# Side-chain preferences of a minibinder against a carboxymuconolactone decarboxylase-like protein

The target is a carboxymuconolactone decarboxylase-like domain-containing protein from Alphaproteobacteria. Its binding site combines a short loop near the N-terminus, the helices flanking that loop, a central helix and the C-terminal helix.

Target sequence: MTSEALHTDTYARGKALSEQVNPGMEEALQARYDALVPGLSRTIVDVAYGQFYTRGTVDEKTRLLATVAALAALGGQTRPQLKVNVASARAVGATREEISEIIFQMALYGGLPSMINALNAAIEVFEAEEAADG

Starting sequence of the 92-residue minibinder: MSFEDKAKELAKNAKTDEEMRKAIRFYLNAFQYSGDKDVSKLYDFADIIKEKNPGKFDYFKSFVRNHSAAFAALAGISVDELKAILRYILSR

Co-folded model of the target and the binder:
């Protein structure tokens, strides 16, 4: 994608992607946060989805694994977002082993307690996958 | 109309599997970001689909079974809570 195209119609691209992969996210964020922070929901769609996730340089699996790594290293406040992104990485073909190894290595950057907490969150995602079989 | 009520209307009126998928994701986002974490609302959502859109209830069951990890993560529920709601949904 050209430099000019990367910055054209970014909200429209972001909305198209967010409604494909996470329908209703903008409306939920708007209902929760926009009275306190005007424009928060639209900014997330426009910037994160329209300007970051649609760049195309790395494939979706690679981007999701990088997101899992970052959230694992940031620690406990990211646990809900970590679990969603682990589930998303699984859906696009990342193995449990790949995810667990990446989280383990984040101990170098976020510390051992943060890594253990992140690994426990990933285990919950893996257990939820198995619950549908019982 | 609350955002949650809007999501329920989308589910009631869904005519295709894709429309139902979007309604389910829409509801889970409302639940994830709401200040109201009342788990009983997830049961109410399943009941509304069974009662008001029975032609798409089999798709709903398939979605929760096949995407249980995403469902639990978006809803912010434990594995034990997921197991309980799965037993409820799948027995209907």
């Amino acid at each position: 994608m050209t430099s000019e195209a990367l910055h054209t119609d970014t909200y429209a691209r972001g909305k198209a992607l967010s409604e494909q992969v996470n329908p209703g996210m903008e409306e939920a964020l708007q209902a929760r946060y926009d009275a306190l922070v005007p424009g928060l929901s639209r900014t997330i769609v426009d910037v994160a989805y329209g300007q970051f996730y649609t760049r195309g340089t790395v494939d979706e699996k690679t981007r999701l694994l990088a997101t899992v790594a970052a959230l694992a290293a940031l620690g406990g406040q990211t646990r809900p977002q970590l679990k969603v992104n682990v589930a998303s990485a699984r859906a696009v073909g990342a193995t449990r082993e790949e995810i667990s190894e990446i989280i383990f290595q984040m101990a170098l950057y976020g510390g051992l307690p943060s890594m253990i907490n992140a690994l426990n969150a990933a285990i919950e995602v893996f257990e939820a996958e198995e619950a549908a079989d019982g | 109309m609350s955002f949650e009520d809007k999501a329920k209307e989308l589910a009631k009126n869904a005519k295709t599997d894709e429309e139902m998928r979007k309604a389910i994701r829409f509801y889970l986002n409302a639940f994830q970001y709401s200040g109201d974490k009342d788990v009983s609302k997830l049961y109410d959502f399943a009941d509304i689909i069974k009662e008001k859109n029975p032609g798409k209830f089999d798709y709903f069951k398939s979605f929760v079974r096949n995407h249980s990890a995403a469902f639990a993560a978006l809803a912010g529920i434990s594995v034990d809570e997921l197991k309980a709601i799965l037993r409820y949904i799948l027995s209907r």

All structures and binding outcomes described here are computed predictions, and none is an experimental measurement.

In the starting model, binder helices 1 and 2 meet the target's Asn22–Gly24 loop and the helix that follows it. Helix 5 spans the target's central and C-terminal helices, and helix 6 lies along the latter. Each trial applies one or two mutations to the template, meaning the best design so far, and is compared with it.

## Helices 4 to 6 and the edges of the loop site

Trial 1, K22L+K83I, gives a large predicted loss. In the template, binder Lys22 rests against target Pro23, and binder Lys83 against target Ala131. With both lysines replaced by branched hydrophobic residues, the binder cannot be placed reliably, so its new contacts are unknown and neither mutation can be singled out.

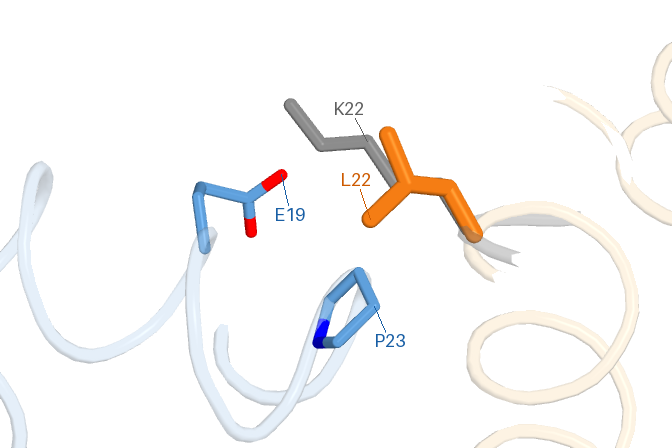
K22L beside target Glu19 and Pro23, with the old side chain in gray, the new one in orange and target residues in blue. These views use one predicted model apiece and draw its polar contacts as dashes; a bond that most other predictions lack is treated as absent in the text.

Trial 2, R65F+A69K, is predicted to bind far worse. Binder Arg65 originally just grazes target Ala132, while Ala69 sits against target Val125. The variant has no dependable bound arrangement. A lysine may be hard to fit where a methyl group meets the target helix, but the phenylalanine could also be responsible.

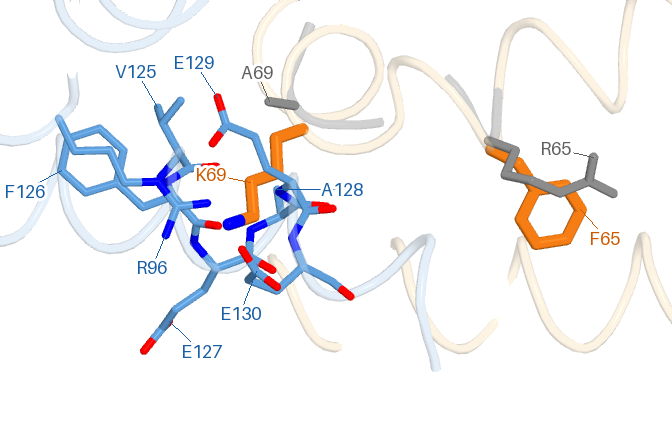
R65F+A69K laid onto the template's pose, with target Arg96 and Val125 through Glu130.

In trial 3, R65V+V79K also produces a large predicted loss. Binder Val79 lies against target Glu124 and Glu127, so a lysine there might seem to offer complementary charge. The modelled complex is too uncertain to support any such pairing, however, and the simultaneous removal of Arg65 leaves the cause open.

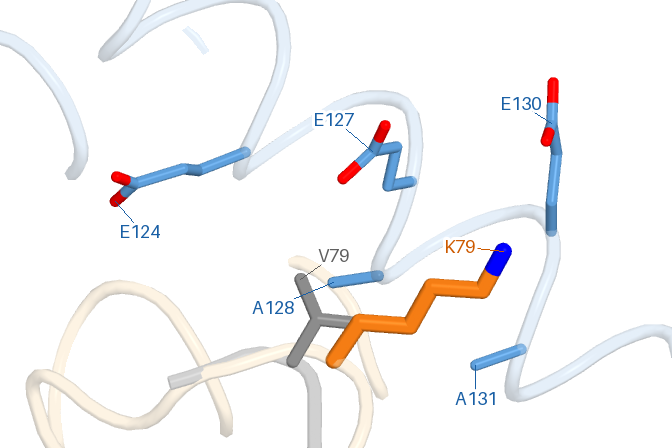
V79K with target Glu124, Glu127, Ala128, Glu130 and Ala131.

Trial 4 combines F3H+A69I and is predicted to bind much worse. Binder Phe3 covers target Gly24, Glu27 and Ala28 in the template. Histidine makes that ring more polar, while isoleucine adds bulk opposite target Val125, and no reliable placement results. Both larger residues at position 69 thus accompany losses, which suggests limited room, although neither is tested alone.

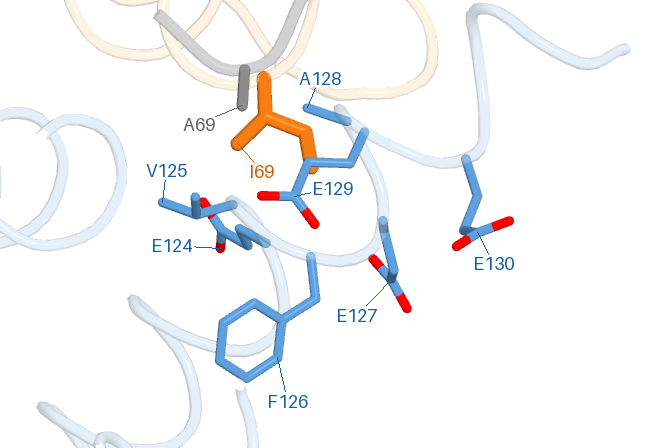
A69I laid onto the template's pose, with target Glu124 through Glu130.

Trial 5, the single mutation K83A, brings a large predicted loss. Binder Lys83 contacts target Ala131, and cutting it back to a methyl group leaves the binding mode unresolved. That modest contact does not readily explain so large an effect; the lysine's reach, or its charge near an acidic helix, may matter. Losing this lysine could also account for trial 1.

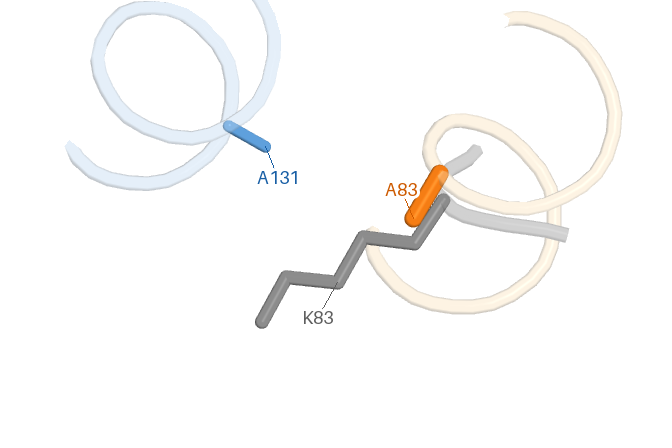
K83A opposite target Ala131.

Trial 6, A70I, gives a predicted gain. Binder Ala70 hardly reaches target Ala87 on the central helix, whereas isoleucine packs against it, plausibly filling a gap with nonpolar surface. Contacts also appear nearby, between binder Ala69 and target Glu129, binder Leu82 and target Ala131, and binder Leu86 and target Ala132. A70I is carried forward in the template.

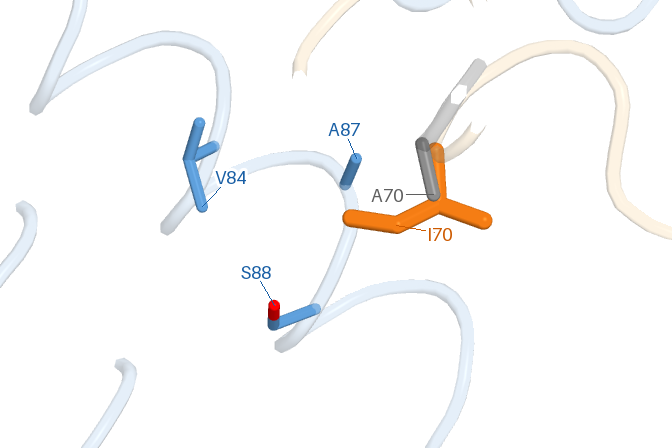
A70I with target Val84, Ala87 and Ser88.

## Helix 2 and the target's N-terminal loop region

Trial 7, N29S+A73E, is predicted to bind far worse. Binder Asn29 hydrogen-bonds to target Asn22 and to the loop backbone at Asn22 and Pro23, while binder Ala73 fits against target Lys83 and Val84. The variant cannot be positioned with confidence. Serine may be too short to keep those bonds, and glutamate may be poorly tolerated beside the valine despite the neighbouring lysine.

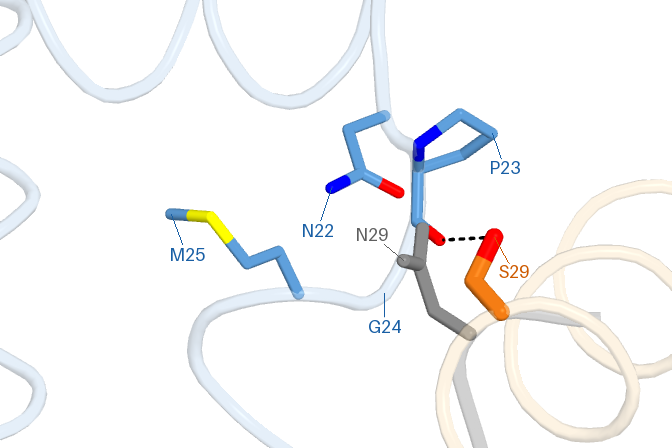
N29S with target Asn22, Pro23, Gly24 and Met25.

In trial 8, R25M+F26N yields a large predicted gain. Binder Met25 gives up the arginine's hydrogen bond to the backbone of target Val21 but stays against Pro23. At position 26, the phenylalanine's packing with target Gly24 and Glu27 gives way to a main-chain hydrogen bond between binder Asn26 and target Pro23. Since only backbone atoms form this bond, the smaller side chain may help by letting the helix settle against the loop. The individual contributions are not separated, and both mutations enter the template.

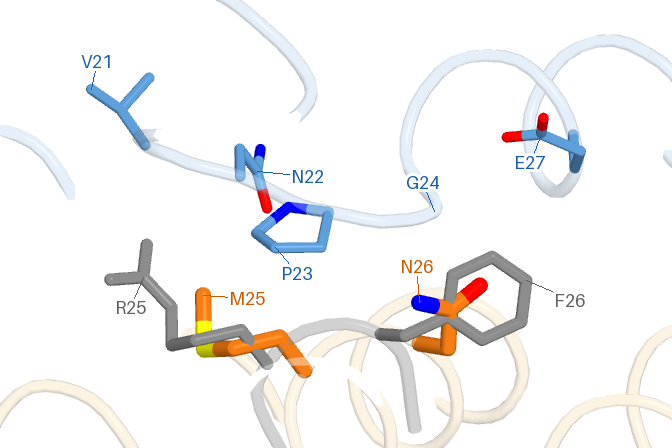
R25M+F26N with target Val21 through Gly24, and Glu27.

Trial 9, F3Y+M25R, results in a large predicted loss. Binder Tyr3 keeps contact with target Glu27 and Ala28 and hydrogen-bonds to the Gly24 backbone, while the restored Arg25 regains its bond to target Val21. However, the main-chain bond from binder Asn26 to target Pro23 disappears. The added hydrogen bonds apparently do not compensate for an altered fit against the loop.

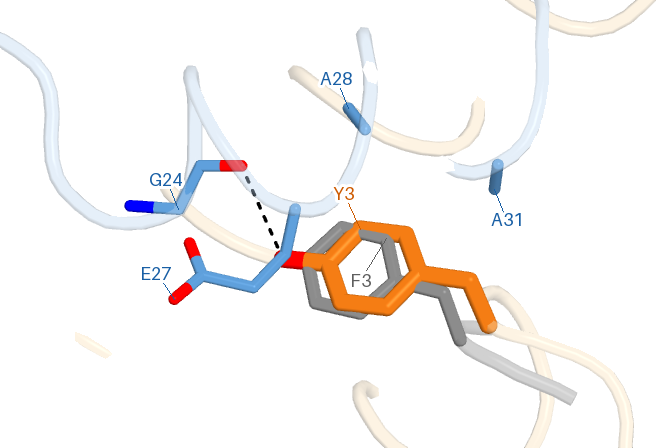
F3Y with target Gly24, Glu27, Ala28 and Ala31.

Trial 10, N29Y+Y33L, is predicted to bind much worse. Binder Tyr29 touches target Asn22, Met25, Ala28 and Leu29 but makes none of the asparagine's hydrogen bonds. Binder Leu33 remains against target Ala28 and Leu29 and forms a backbone hydrogen bond to Arg32, yet loses the ring's packing with target Arg32 and Tyr33. The main-chain bond of binder Asn26 goes too, as do some contacts with the target's C-terminal helix, suggesting a disturbance across the interface.

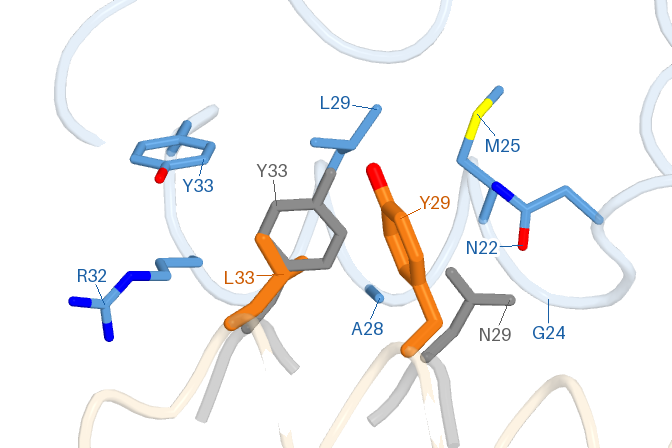
N29Y+Y33L with target Asn22, Gly24, Met25, Ala28, Leu29, Arg32 and Tyr33.

With Y33E+S34Q, trial 11 shows a large predicted loss. Binder Glu33 has only a backbone hydrogen bond to target Arg32 in place of all the tyrosine's packing, and Gln34 makes no lasting contact where serine brushed that arginine. Binder Asn29 also parts from target Met25, and binder Ala69 from target Glu129. A carboxylate is probably a poor cover for the nonpolar patch around target Ala28 and Leu29.

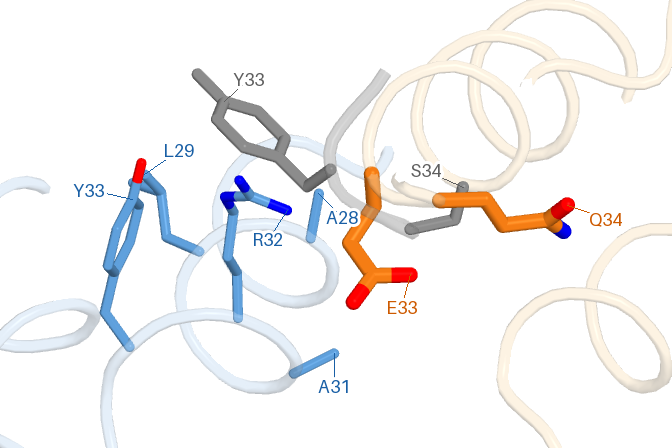
Y33E+S34Q with target Ala28, Leu29, Ala31, Arg32 and Tyr33.

Trial 12 makes N29Y alone, for a predicted loss. The tyrosine hydrogen-bonds to target Asn22 and still meets Gly24 and Met25, but the asparagine's bond to the Pro23 backbone is missing, as is the contact of binder Ala69 with target Glu129. A compact amide seems to match this loop better than a phenol. The loss is smaller than in trial 10, implying that Y33L adds to the cost there.

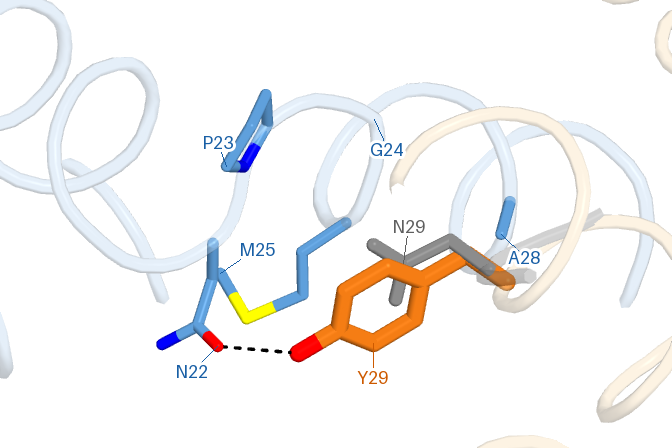
N29Y with target Asn22 through Met25, and Ala28.

## The helical surfaces across the site

Trial 13, R65M, leaves predicted binding essentially unchanged. Binder Arg65 lies against target Ala132 in this template, and methionine only skims it. Neither that contact nor the positive charge appears essential here, which hints that the partner mutations matter in trials 2 and 3, although the replacements and template differ. Arg65 is retained.

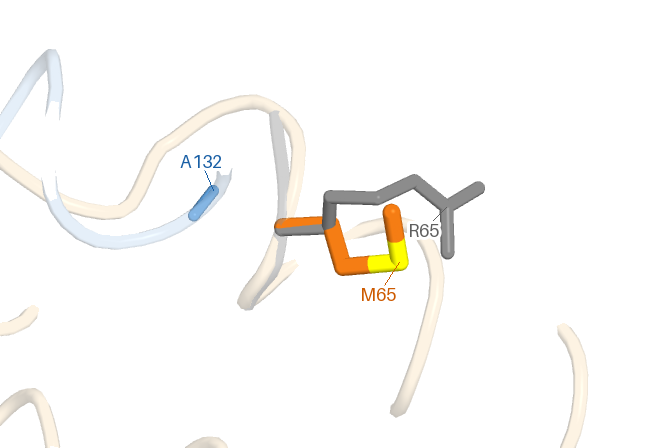
R65M beside target Ala132.

Trial 14, F3P+Y33F, is predicted to bind better. Binder Pro3 meets target Ala28 and Ala31, whereas phenylalanine covered Gly24, Glu27 and Ala28; proline is generally well tolerated in the first turn of a helix. Binder Phe33 keeps the aromatic packing with target Ala28, Leu29 and Tyr33 but no longer engages Arg32, so the hydroxyl appears dispensable. Elsewhere, binder Val79 gains target Ala128, and binder Ala69 loses target Glu129. The gain belongs to the pair, and both are carried forward.

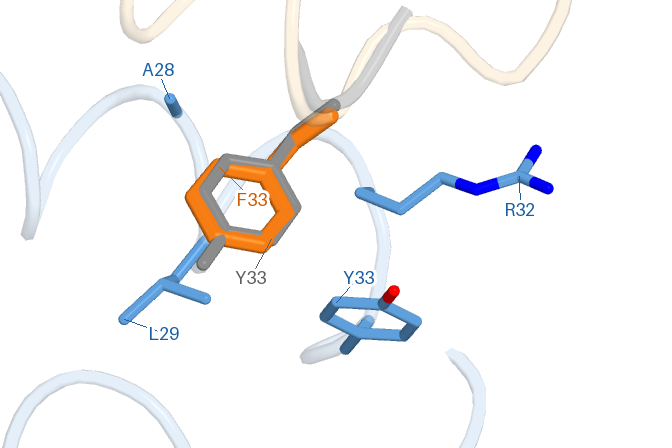
Y33F with target Ala28, Leu29, Arg32 and Tyr33.

In trial 15, S68V+L82Y causes a large predicted loss. Binder Ser68 hydrogen-bonds to the backbone of target Ala128; valine, lacking a hydroxyl, only packs against Ala128, Glu129 and Ala132. Binder Tyr82 keeps the leucine's contact with target Ala131 but not with Ala128. Binder Ala69 now reaches target Ala87, while binder Leu74, Val79 and Leu86 lose contacts. The missing bond, the added bulk or both may displace helices 5 and 6.

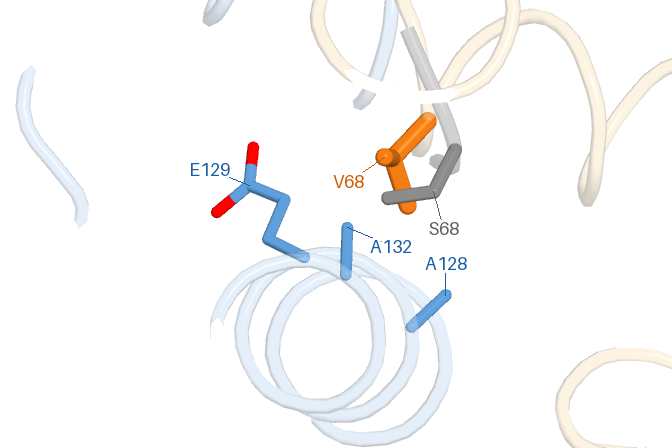
S68V with target Ala128, Glu129 and Ala132.

Trial 16, A30V, is predicted to bind worse. Valine, like alanine, makes only glancing contact with target Ala28. Around it, binder Pro3 loses target Ala28, contact with target Gly24 passes from binder Asn29 to Asn26, and binder Phe33 gains a backbone hydrogen bond to target Arg32. These mixed changes do not clearly explain the loss, though valine's lower helix propensity may contribute.

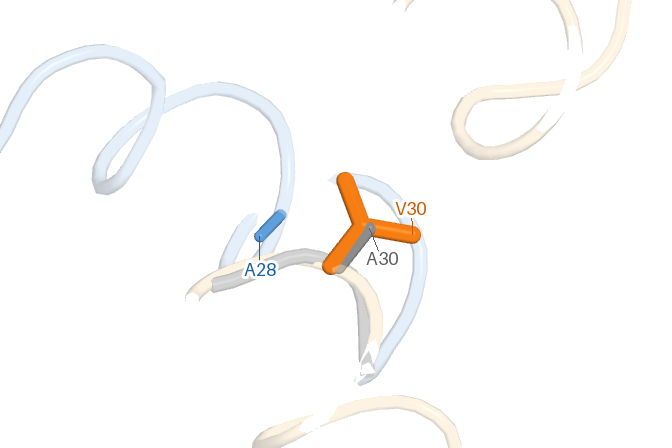
A30V beside target Ala28.

Trial 17, Q32R+L74F, gives a predicted gain. Binder Gln32 has no persistent target contact, whereas arginine lightly touches target Asn22 and Val84. Binder Phe74 rests on target Val84 as leucine did, perhaps covering it more fully. Binder Asn26 also gains contact with target Gly24, and binder Ala69 with target Ala128 and Glu129, suggesting a closer overall fit that cannot be assigned to either mutation. Both are kept.

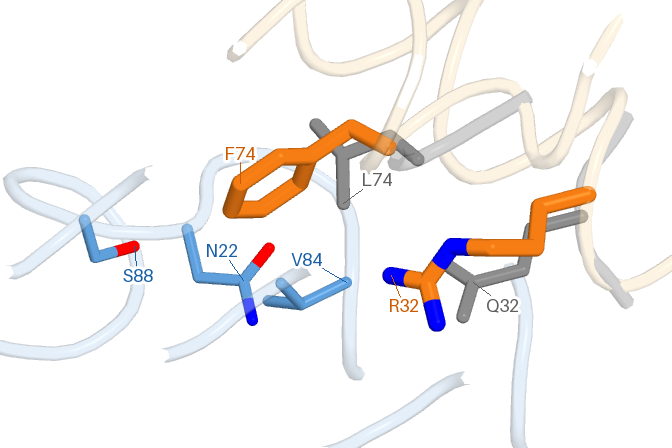
Q32R+L74F with target Asn22, Val84 and Ser88.

## The interface as a whole

The best design of the series carries F3P+R25M+F26N+Q32R+Y33F+A70I+L74F. It is predicted to bind far better than the starting design, and its interface is modelled with confidence. In that model, binder Lys6 also forms a salt bridge with target Glu27, and binder Arg21 retains a hydrogen bond to the backbone of target Gln20.

Final sequence: MSPEDKAKELAKNAKTDEEMRKAIMNYLNAFRFSGDKDVSKLYDFADIIKEKNPGKFDYFKSFVRNHSAIFAAFAGISVDELKAILRYILSR

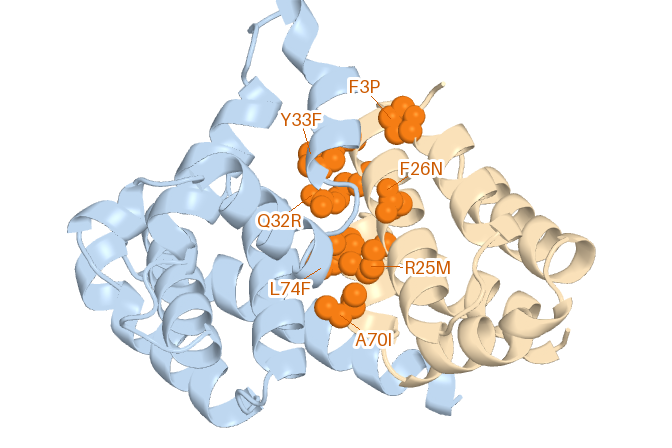
The whole final complex, with the target in pale blue, the binder in pale orange and side chains that differ from the start as orange spheres.

At the target's Asn22–Gly24 loop, the predictions favor compact residues and hydrogen bonds to the Pro23 backbone, supplied by the side chain of binder Asn29 and the main chain of Asn26, with Met25 alongside. On the following target helix, they favor an aromatic ring at binder position 33 over target Ala28 and Leu29, best as phenylalanine paired with Pro3. Against target Val84 and Ala87, they favor substantial hydrophobic side chains: binder Ile70, and Phe74 together with Arg32. Along the target's C-terminal helix, they favor keeping binder Lys83 and, on the evidence of paired mutations, the Ser68 hydroxyl and the aliphatic Val79 and Leu82.

The predictions disfavor tyrosine at binder position 29, valine at 30 and alanine at 83, each tested alone. With less certainty, they also weigh against leucine or glutamate at 33, larger residues at 69 and charges at 73 or 79. Overall, they favor adding nonpolar bulk toward the central helix while preserving the hydrogen bonds to the target backbone at Pro23 and Ala128.